The starting design is a 91-residue helical minibinder set against a PTS system fructose subfamily IIA component from Enterobacteriaceae.

Target: MTQLVLLSHGDIAVAIRDAAFDILGPRNNVHALALRVGDSPQSLALTLHTLLSPSADEPAVLMCDIAGGTPANVALKYGLQHPQTTVFAGLNLSMVLACMQDNSSYLSATDLLQAAHDGIIDISAKARNLTNRGQA

Starting design: SKLKKGKKLLDELAEEEQYKGLPKDVAEDLILKAFEADPKNAKEFKEKFKDILKEAKKDAEENGVDVKKLNKKIDKLLELGNKVAEKYYEN

Predicted complex (target, then binder):
């Protein structure tokens, strides 16, 4: 079963996982790792490797809050050593929900990126356009 | 240099059968962190390395990893780091 790991500064990953579980129900293959104040890159790396070692031969998807931060650097280092692991930055709820709804290893990196981007919308502009068309 | 010699010793020792299950990059990062504290002898290295592992273990437990599997990794990492220290400060 494909493992999904969310990694973030502070509790962002935990909050997004909990929100996703509220929407779709809990999953045993979805995890959240926090880098808290005082934690080190080495601590986070040990945590990630310990979490995934039972599933080391299975596909994994790692989603980090921002590129270039410590969580992303730790996740990328892991991904470079594990060919079936894909690493993303720009974690949002939309991409987590998309990954959780696809229970197969089927969802491609392209499809996941599209789902993440599709969740980023200027809804005020969209609403104004619909209102203007309705008044025309 | 100190970090180069330590890394070479680690690479050699990490190939032993009992350590092949350890993530080498994690072991390297933790051991290099102990060398960065500039320990004067094997005893100081081992004390610092034990503290580093204790802190890493606490952080991992707070992230909810399996404690039994974590303890197994910590024990192997401690043994490996202690061997590196003994060979590095051997003379």
């Amino acid at each position: 079963m494909t493992q999904l790991v969310l990694l973030s500064h502070g509790d962002i990953a935990v909050a997004i996982r909990d929100a996703a579980f509220d929407i779709l129900g809990p999953r045993n293959n979805v995890h959240a790792l926090a880098l808290r104040v005082g934690d080190s890159p080495q601590s986070l790396a040990l945590t990630l490797h310990t979490l995934l070692s039972p599933s080391a031969d299975e596909p994994a998807v790692l989603m980090c809050d921002i590129a270039g931060g410590t969580p992303a650097n730790v996740a990328l280092k892991y991904g470079l050593q594990h060919p079936q692991t894909t690493v993303f930055a720009g974690l949002n709820l939309s991409m987590v929900l998309a990954c959780m709804q696809d229970n197969s290893s089927y969802l491609s990196a392209t499809d996941l990126l599209q789902a993440a981007h599709d969740g980023i919308i200027d809804i005020s502009a969209k609403a104004r356009n619909l209102t203007n068309r309705g008044q025309a | 240099s100190k970090l180069k010699k330590g890394k070479k010793l680690l690479d050699e020792l990490a190939e032993e059968e009992q350590y092949k299950g350890l993530p080498k990059d994690v072991a390297e990062d933790l051991i290099l962190k102990a060398f960065e504290a500039d320990p004067k002898n094997a005893k100081e290295f081992k004390e610092k390395f034990k503290d580093i592992l204790k802190e890493a273990k606490k952080d991992a437990e707070e992230n909810g990893v399996d404690v039994k599997k974590l303890n197994k990794k910590i024990d192997k990492l401690l043994e490996l780091g202690n061997k590196v220290a003994e060979k590095y400060y051997e003379n």

The binder's second, third and fourth helices gather around the target helix that carries L46, T47 and T50. Its third helix also reaches the target's L33 and A34 on a nearby strand, while its D29 forms a salt bridge with target K77. All structures and binding outcomes here are predictions, with no experiment behind them. Each mutant is compared with its parent, the best design so far, and mutations always refer to the binder.

L70Y: predicted binding deteriorates sharply versus the parent. L70, in helix 4, rests against target L46 and T50, and the mutant cannot be placed reliably. A rigid ring with a polar tip may not fit the space that leucine fills.

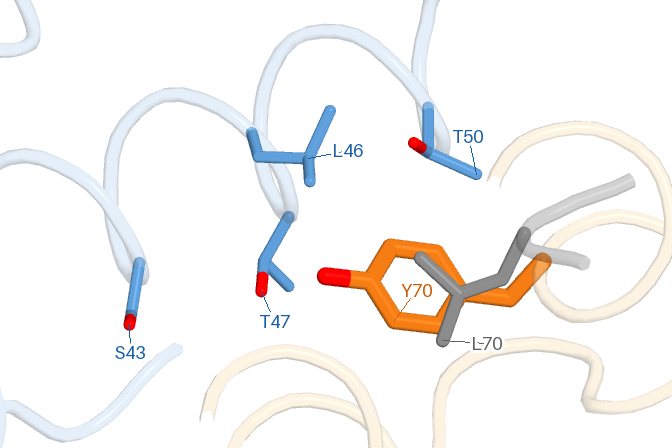
L70Y beside target S43, L46, T47 and T50, with the old side chain gray, the new one orange and target residues blue. Here and below, any dashes link polar atoms that lie close in one sampled model; the text counts only contacts that most of the models share.

The computed verdict on D59K is greatly reduced binding. D59, in helix 3, hydrogen-bonds to target S43 but lies near the like charge of target D39. Lysine might seem a natural remedy, yet no convincing complex emerges, so charge reversal alone appears insufficient.

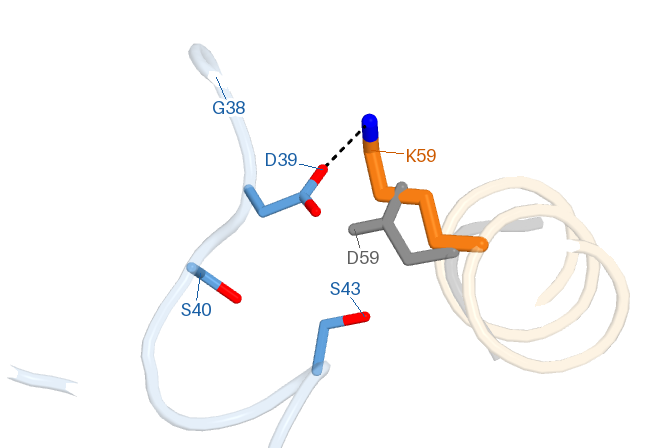
D59K with target G38, D39, S40 and S43.

According to the structural model, A60E with N63D and L70M strongly decreases binding. In helix 3, A60 touches target T47 and N63 hydrogen-bonds to the backbone of target A34. The mutant's position is uncertain. Burying new acids could be costly, but their effect cannot be separated from that of the methionine.

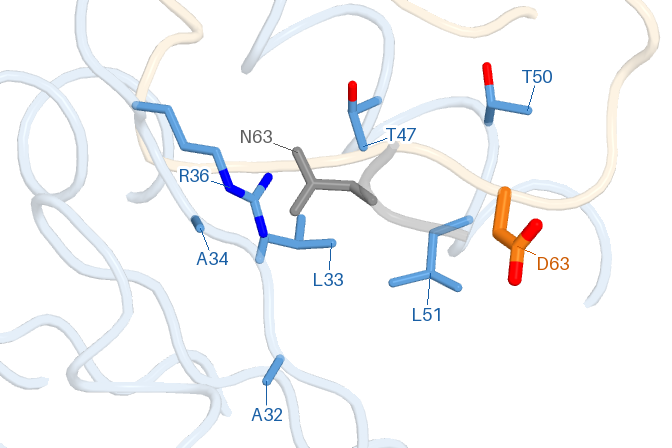
N63D laid onto the parent's pose, near target L33, A34 and T47.

E62P likely disfavors complex formation, by a wide margin. It removes an acid near target D39, but no dependable binding mode remains. Proline lacks a backbone amide hydrogen and probably disrupts helix 3.

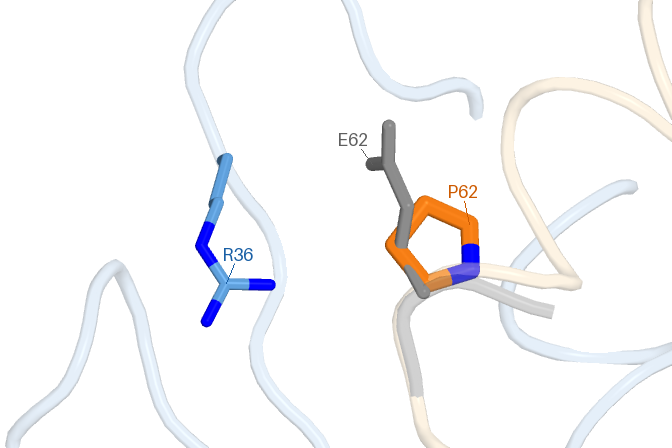
E62P with target R36.

D25N, V26Q and K33R: modelled binding falls far below the parent's. All lie in helix 2, where D25 meets target K77 and Q81, V26 meets A45, L46 and H49, and K33 grazes S40 and Q42. The arrangement becomes unreliable, perhaps because a polar group replaces valine on a partly hydrophobic patch.

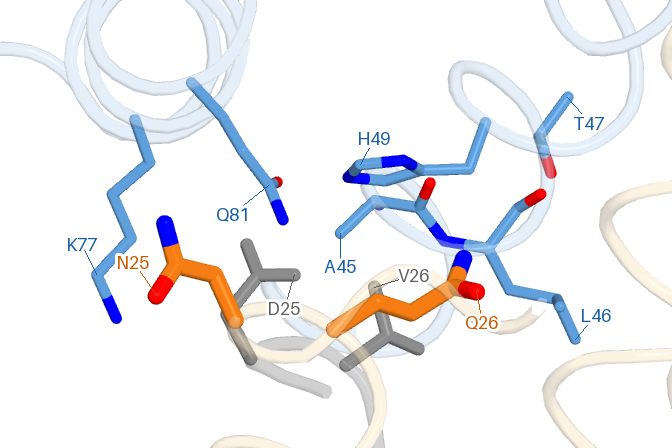
V26Q and D25N with target A45, L46, H49, K77 and Q81.

The verdict on E55D, E62K and N63I is much weaker predicted binding. These helix 3 mutations shorten an acid at the fringe of target S43, reverse a charge near target D39 and remove the amide that bonds to target A34. Without a trustworthy complex, none can be singled out.

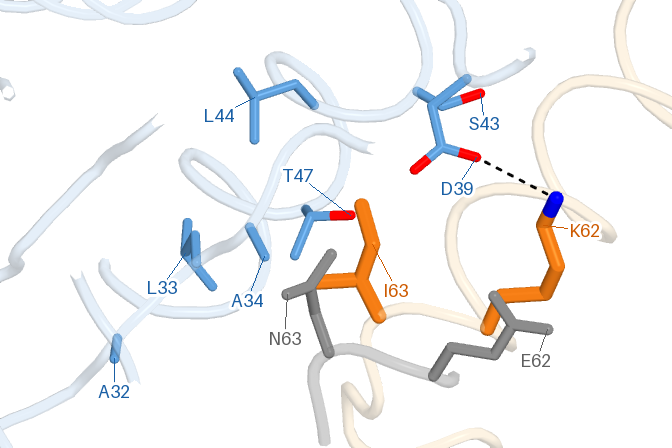
N63I and E62K with target L33, A34, D39 and T47.

In the model, E55G with E62Q and L70A decreases binding. Q62 sheds the repulsion and touches target R36, while G55 still skims target S43. A70, however, loses target L46 and only brushes T50. The binder's K69 and L77 move against those residues, but its N63 leaves target T47. Thinner packing and a helix-weakening glycine may outweigh the charge relief.

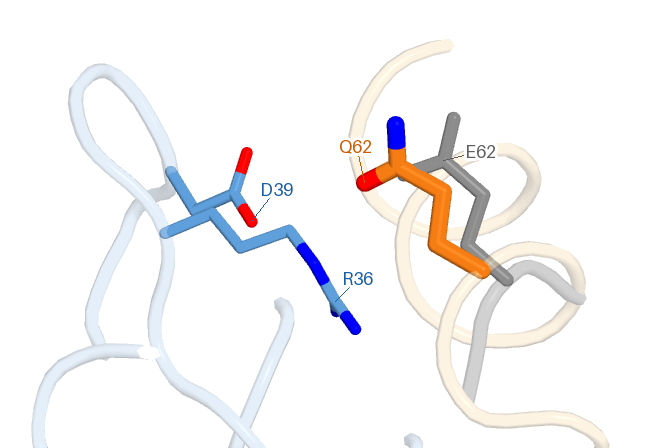
E62Q with target R36 and D39.

D25L is expected to disfavor complex formation strongly. The mutant finds no well-defined position. Aspartate plausibly suits the polar surroundings of target K77 and Q81 better than leucine does.

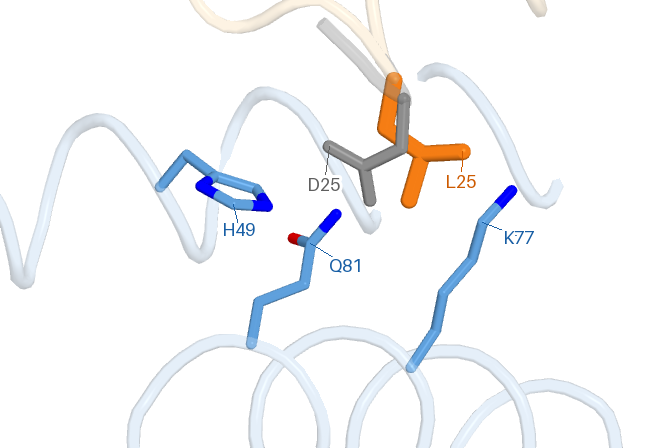
D25L laid onto the parent's pose, with target H49, K77 and Q81.

N63Y: computed binding deteriorates steeply. The parent's asparagine sits against target L33 and T47 while bonding to the A34 backbone. The mutant cannot be confidently positioned, suggesting that a bulky ring is a poor substitute for an amide here.

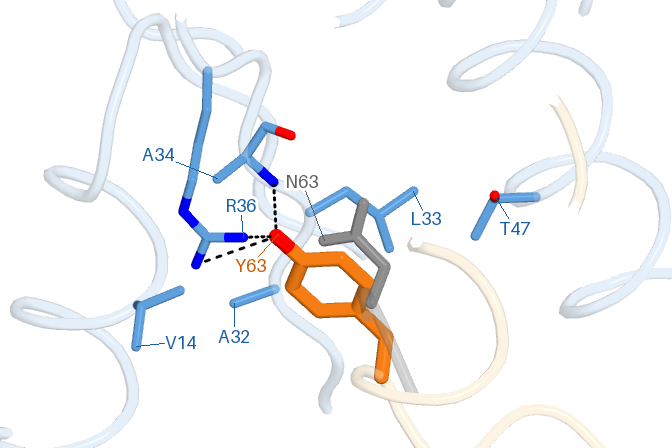
N63Y with target A32, L33, A34, R36 and T47.

The predicted verdict on D25K, K33I and K73L is severely reduced binding. K73, in helix 4, originally lies against target T50. No clear complex forms in the model. Placing lysine near target K77 could cause repulsion, though the other mutations may contribute.

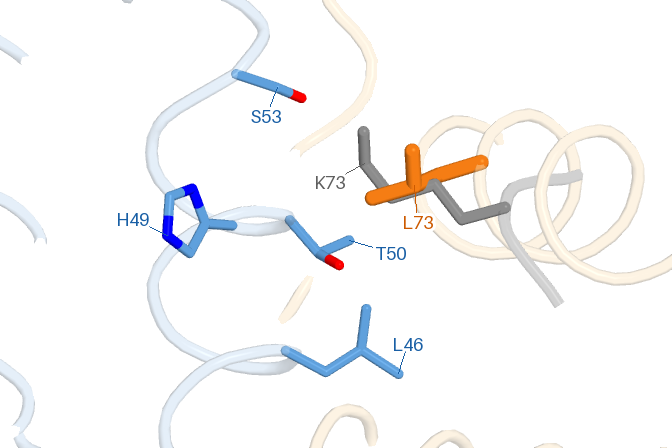
K73L with target L46, H49, T50 and S53.

According to the model, L30R with N63H and K69R greatly decreases binding. L30, in helix 2, contacts target Q42, and K69, in helix 4, contacts target P54. The placement is too uncertain to show whether the bulky arginines or the lost amide matter more.

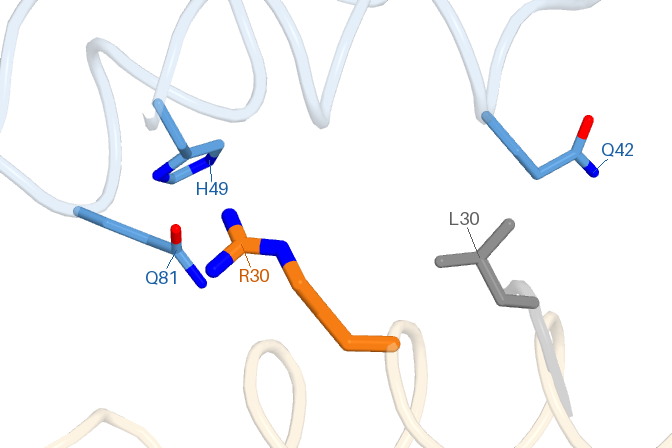
L30R laid onto the parent's pose, with target Q42, H49 and Q81.

K33V with A56E and K73I likely leaves complex formation about unchanged. In helix 3, A56 simply touches target S43, whereas E56 adds hydrogen bonds to S40 and the S43 backbone. I73 keeps target T50, and V33 makes no lasting contact. Meanwhile binder V26 loses target L46 and D59 loses its hydrogen bond, so gains and losses may cancel. The starting design remains the parent.

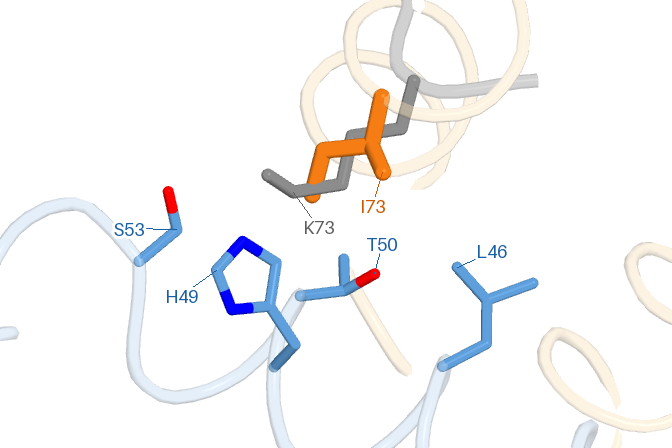
K73I with target L46, H49, T50 and S53.

D59F, E61K and K69I: predicted binding improves over the parent. F59 keeps contact with target D39 and S43 and extends to L44 and T47. I69 adds target T50 to P54, while K61, in helix 3, stays out of the interface. Binder K33 settles against target Q42 and E62 no longer crowds D39, although N63 loses its hydrogen bond and target T47. Broader nonpolar packing with less repulsion probably explains the gain, and would fit the contrast with lysine at 59. All three mutations are carried forward.

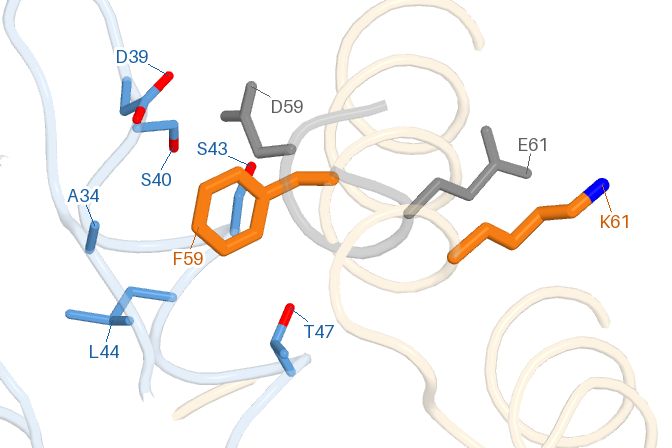
D59F and E61K with target D39, S43, L44 and T47.

The computed verdict on N63Q is improved binding. In the new parent, N63 touches only target L33. Glutamine recovers both T47 and the bond to the A34 backbone, apparently because it offers the same amide with longer reach. F59 also gains target L35, while the binder's loop residue V65 leaves T47. This mutant becomes the parent.

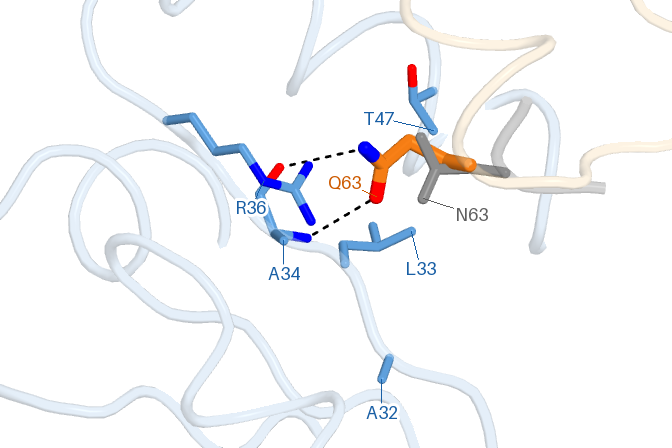
N63Q with target L33, A34 and T47.

According to the structural model, P23F with K33Y and Y88F increases binding. P23, in the loop before helix 2, reaches only target H49, whereas F23 spreads across L46, H49, T50 and S53. Y33 keeps target Q42, and F88, in helix 4, has no persistent contact. Binder V65 regains target T47, while D25 loses K77 and F59 loses L35. The ring at 23 is the likeliest contributor, though it is not tested alone. All three mutations are kept.

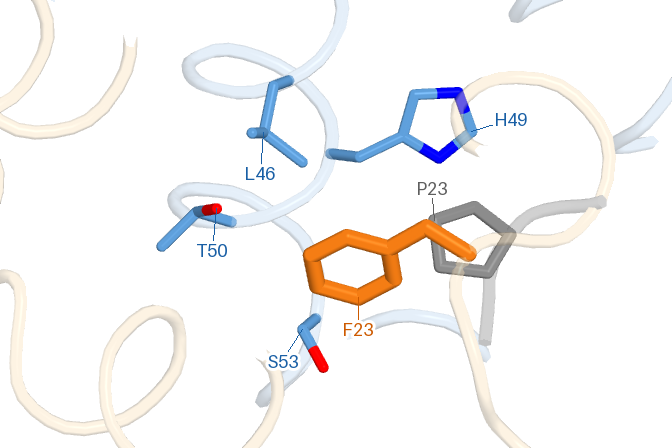
P23F with target L46, H49, T50 and S53.

F23Y with D25N and E55Q likely disfavors complex formation, and heavily. Y23 no longer holds onto the target. N25 retains target Q81 but lacks the hydrogen bond that the parent's D25 makes to H49. Q55 remains marginal, and F59 regains target L35. The added hydroxyl at 23 may be hard to accommodate, although the lost bond could matter too.

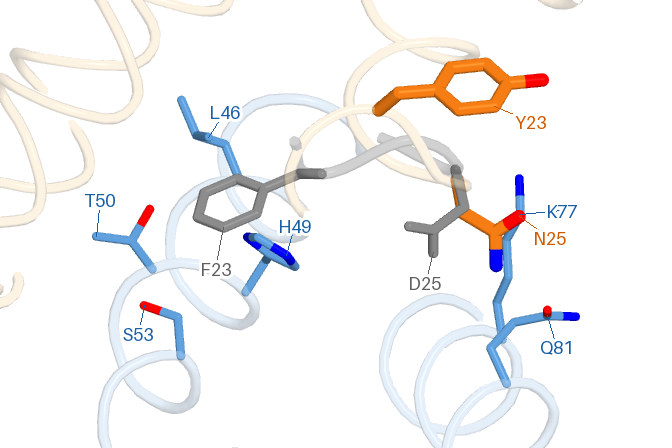
F23Y and D25N with target L46, H49, T50, S53 and Q81.

V26H, Y33N and Q63M: modelled binding deteriorates markedly. H26 keeps target A45 and H49 but exchanges L46 for K77, and N33 still touches Q42. M63 retains target L33 and T47 but cannot supply the amide's bond to A34. Binder F23 also loses target H49 and T50, and D25 shifts from Q81 toward H49. Both sides of the interface seem to suffer.

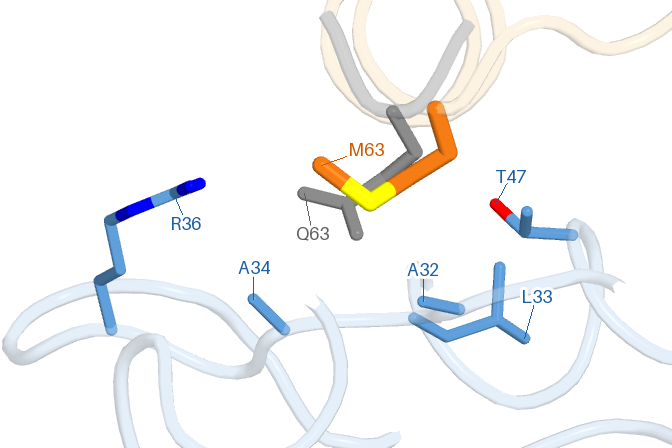
Q63M with target L33, A34 and T47.

The best design therefore carries P23F, K33Y, D59F, E61K, N63Q, K69I and Y88F. It has a confidently modelled interface and is predicted to bind far better than the start.

Final design: SKLKKGKKLLDELAEEEQYKGLFKDVAEDLILYAFEADPKNAKEFKEKFKDILKEAKKFAKEQGVDVKILNKKIDKLLELGNKVAEKFYEN

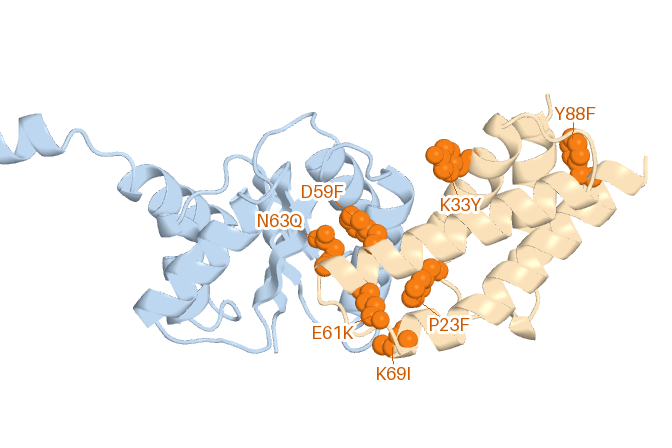
The final complex, with the target pale blue, the binder pale orange and side chains that differ from the start as orange spheres.

For this target, the predictions favor nonpolar coverage of its central helix. Phenylalanines at binder positions 23 and 59 cover the target's L46 to S53 and D39 to T47 regions. Between them, the binder's V26, A60, V65, I69 and L70 supply aliphatic packing, while L30 and Y33 flank target Q42. Polar groups are favored where they have partners: glutamine at 63 for the target's A34 backbone, aspartate at 25 for its H49, and the untested D29 for its K77.

The single mutants argue against tyrosine at 63 or 70, lysine at 59, leucine at 25 and proline at 62 in helix 3. The combined mutants suggest, less firmly, avoiding a hydroxyl at 23, polar residues at 26, a small side chain at 70 and loss of the amide at 63.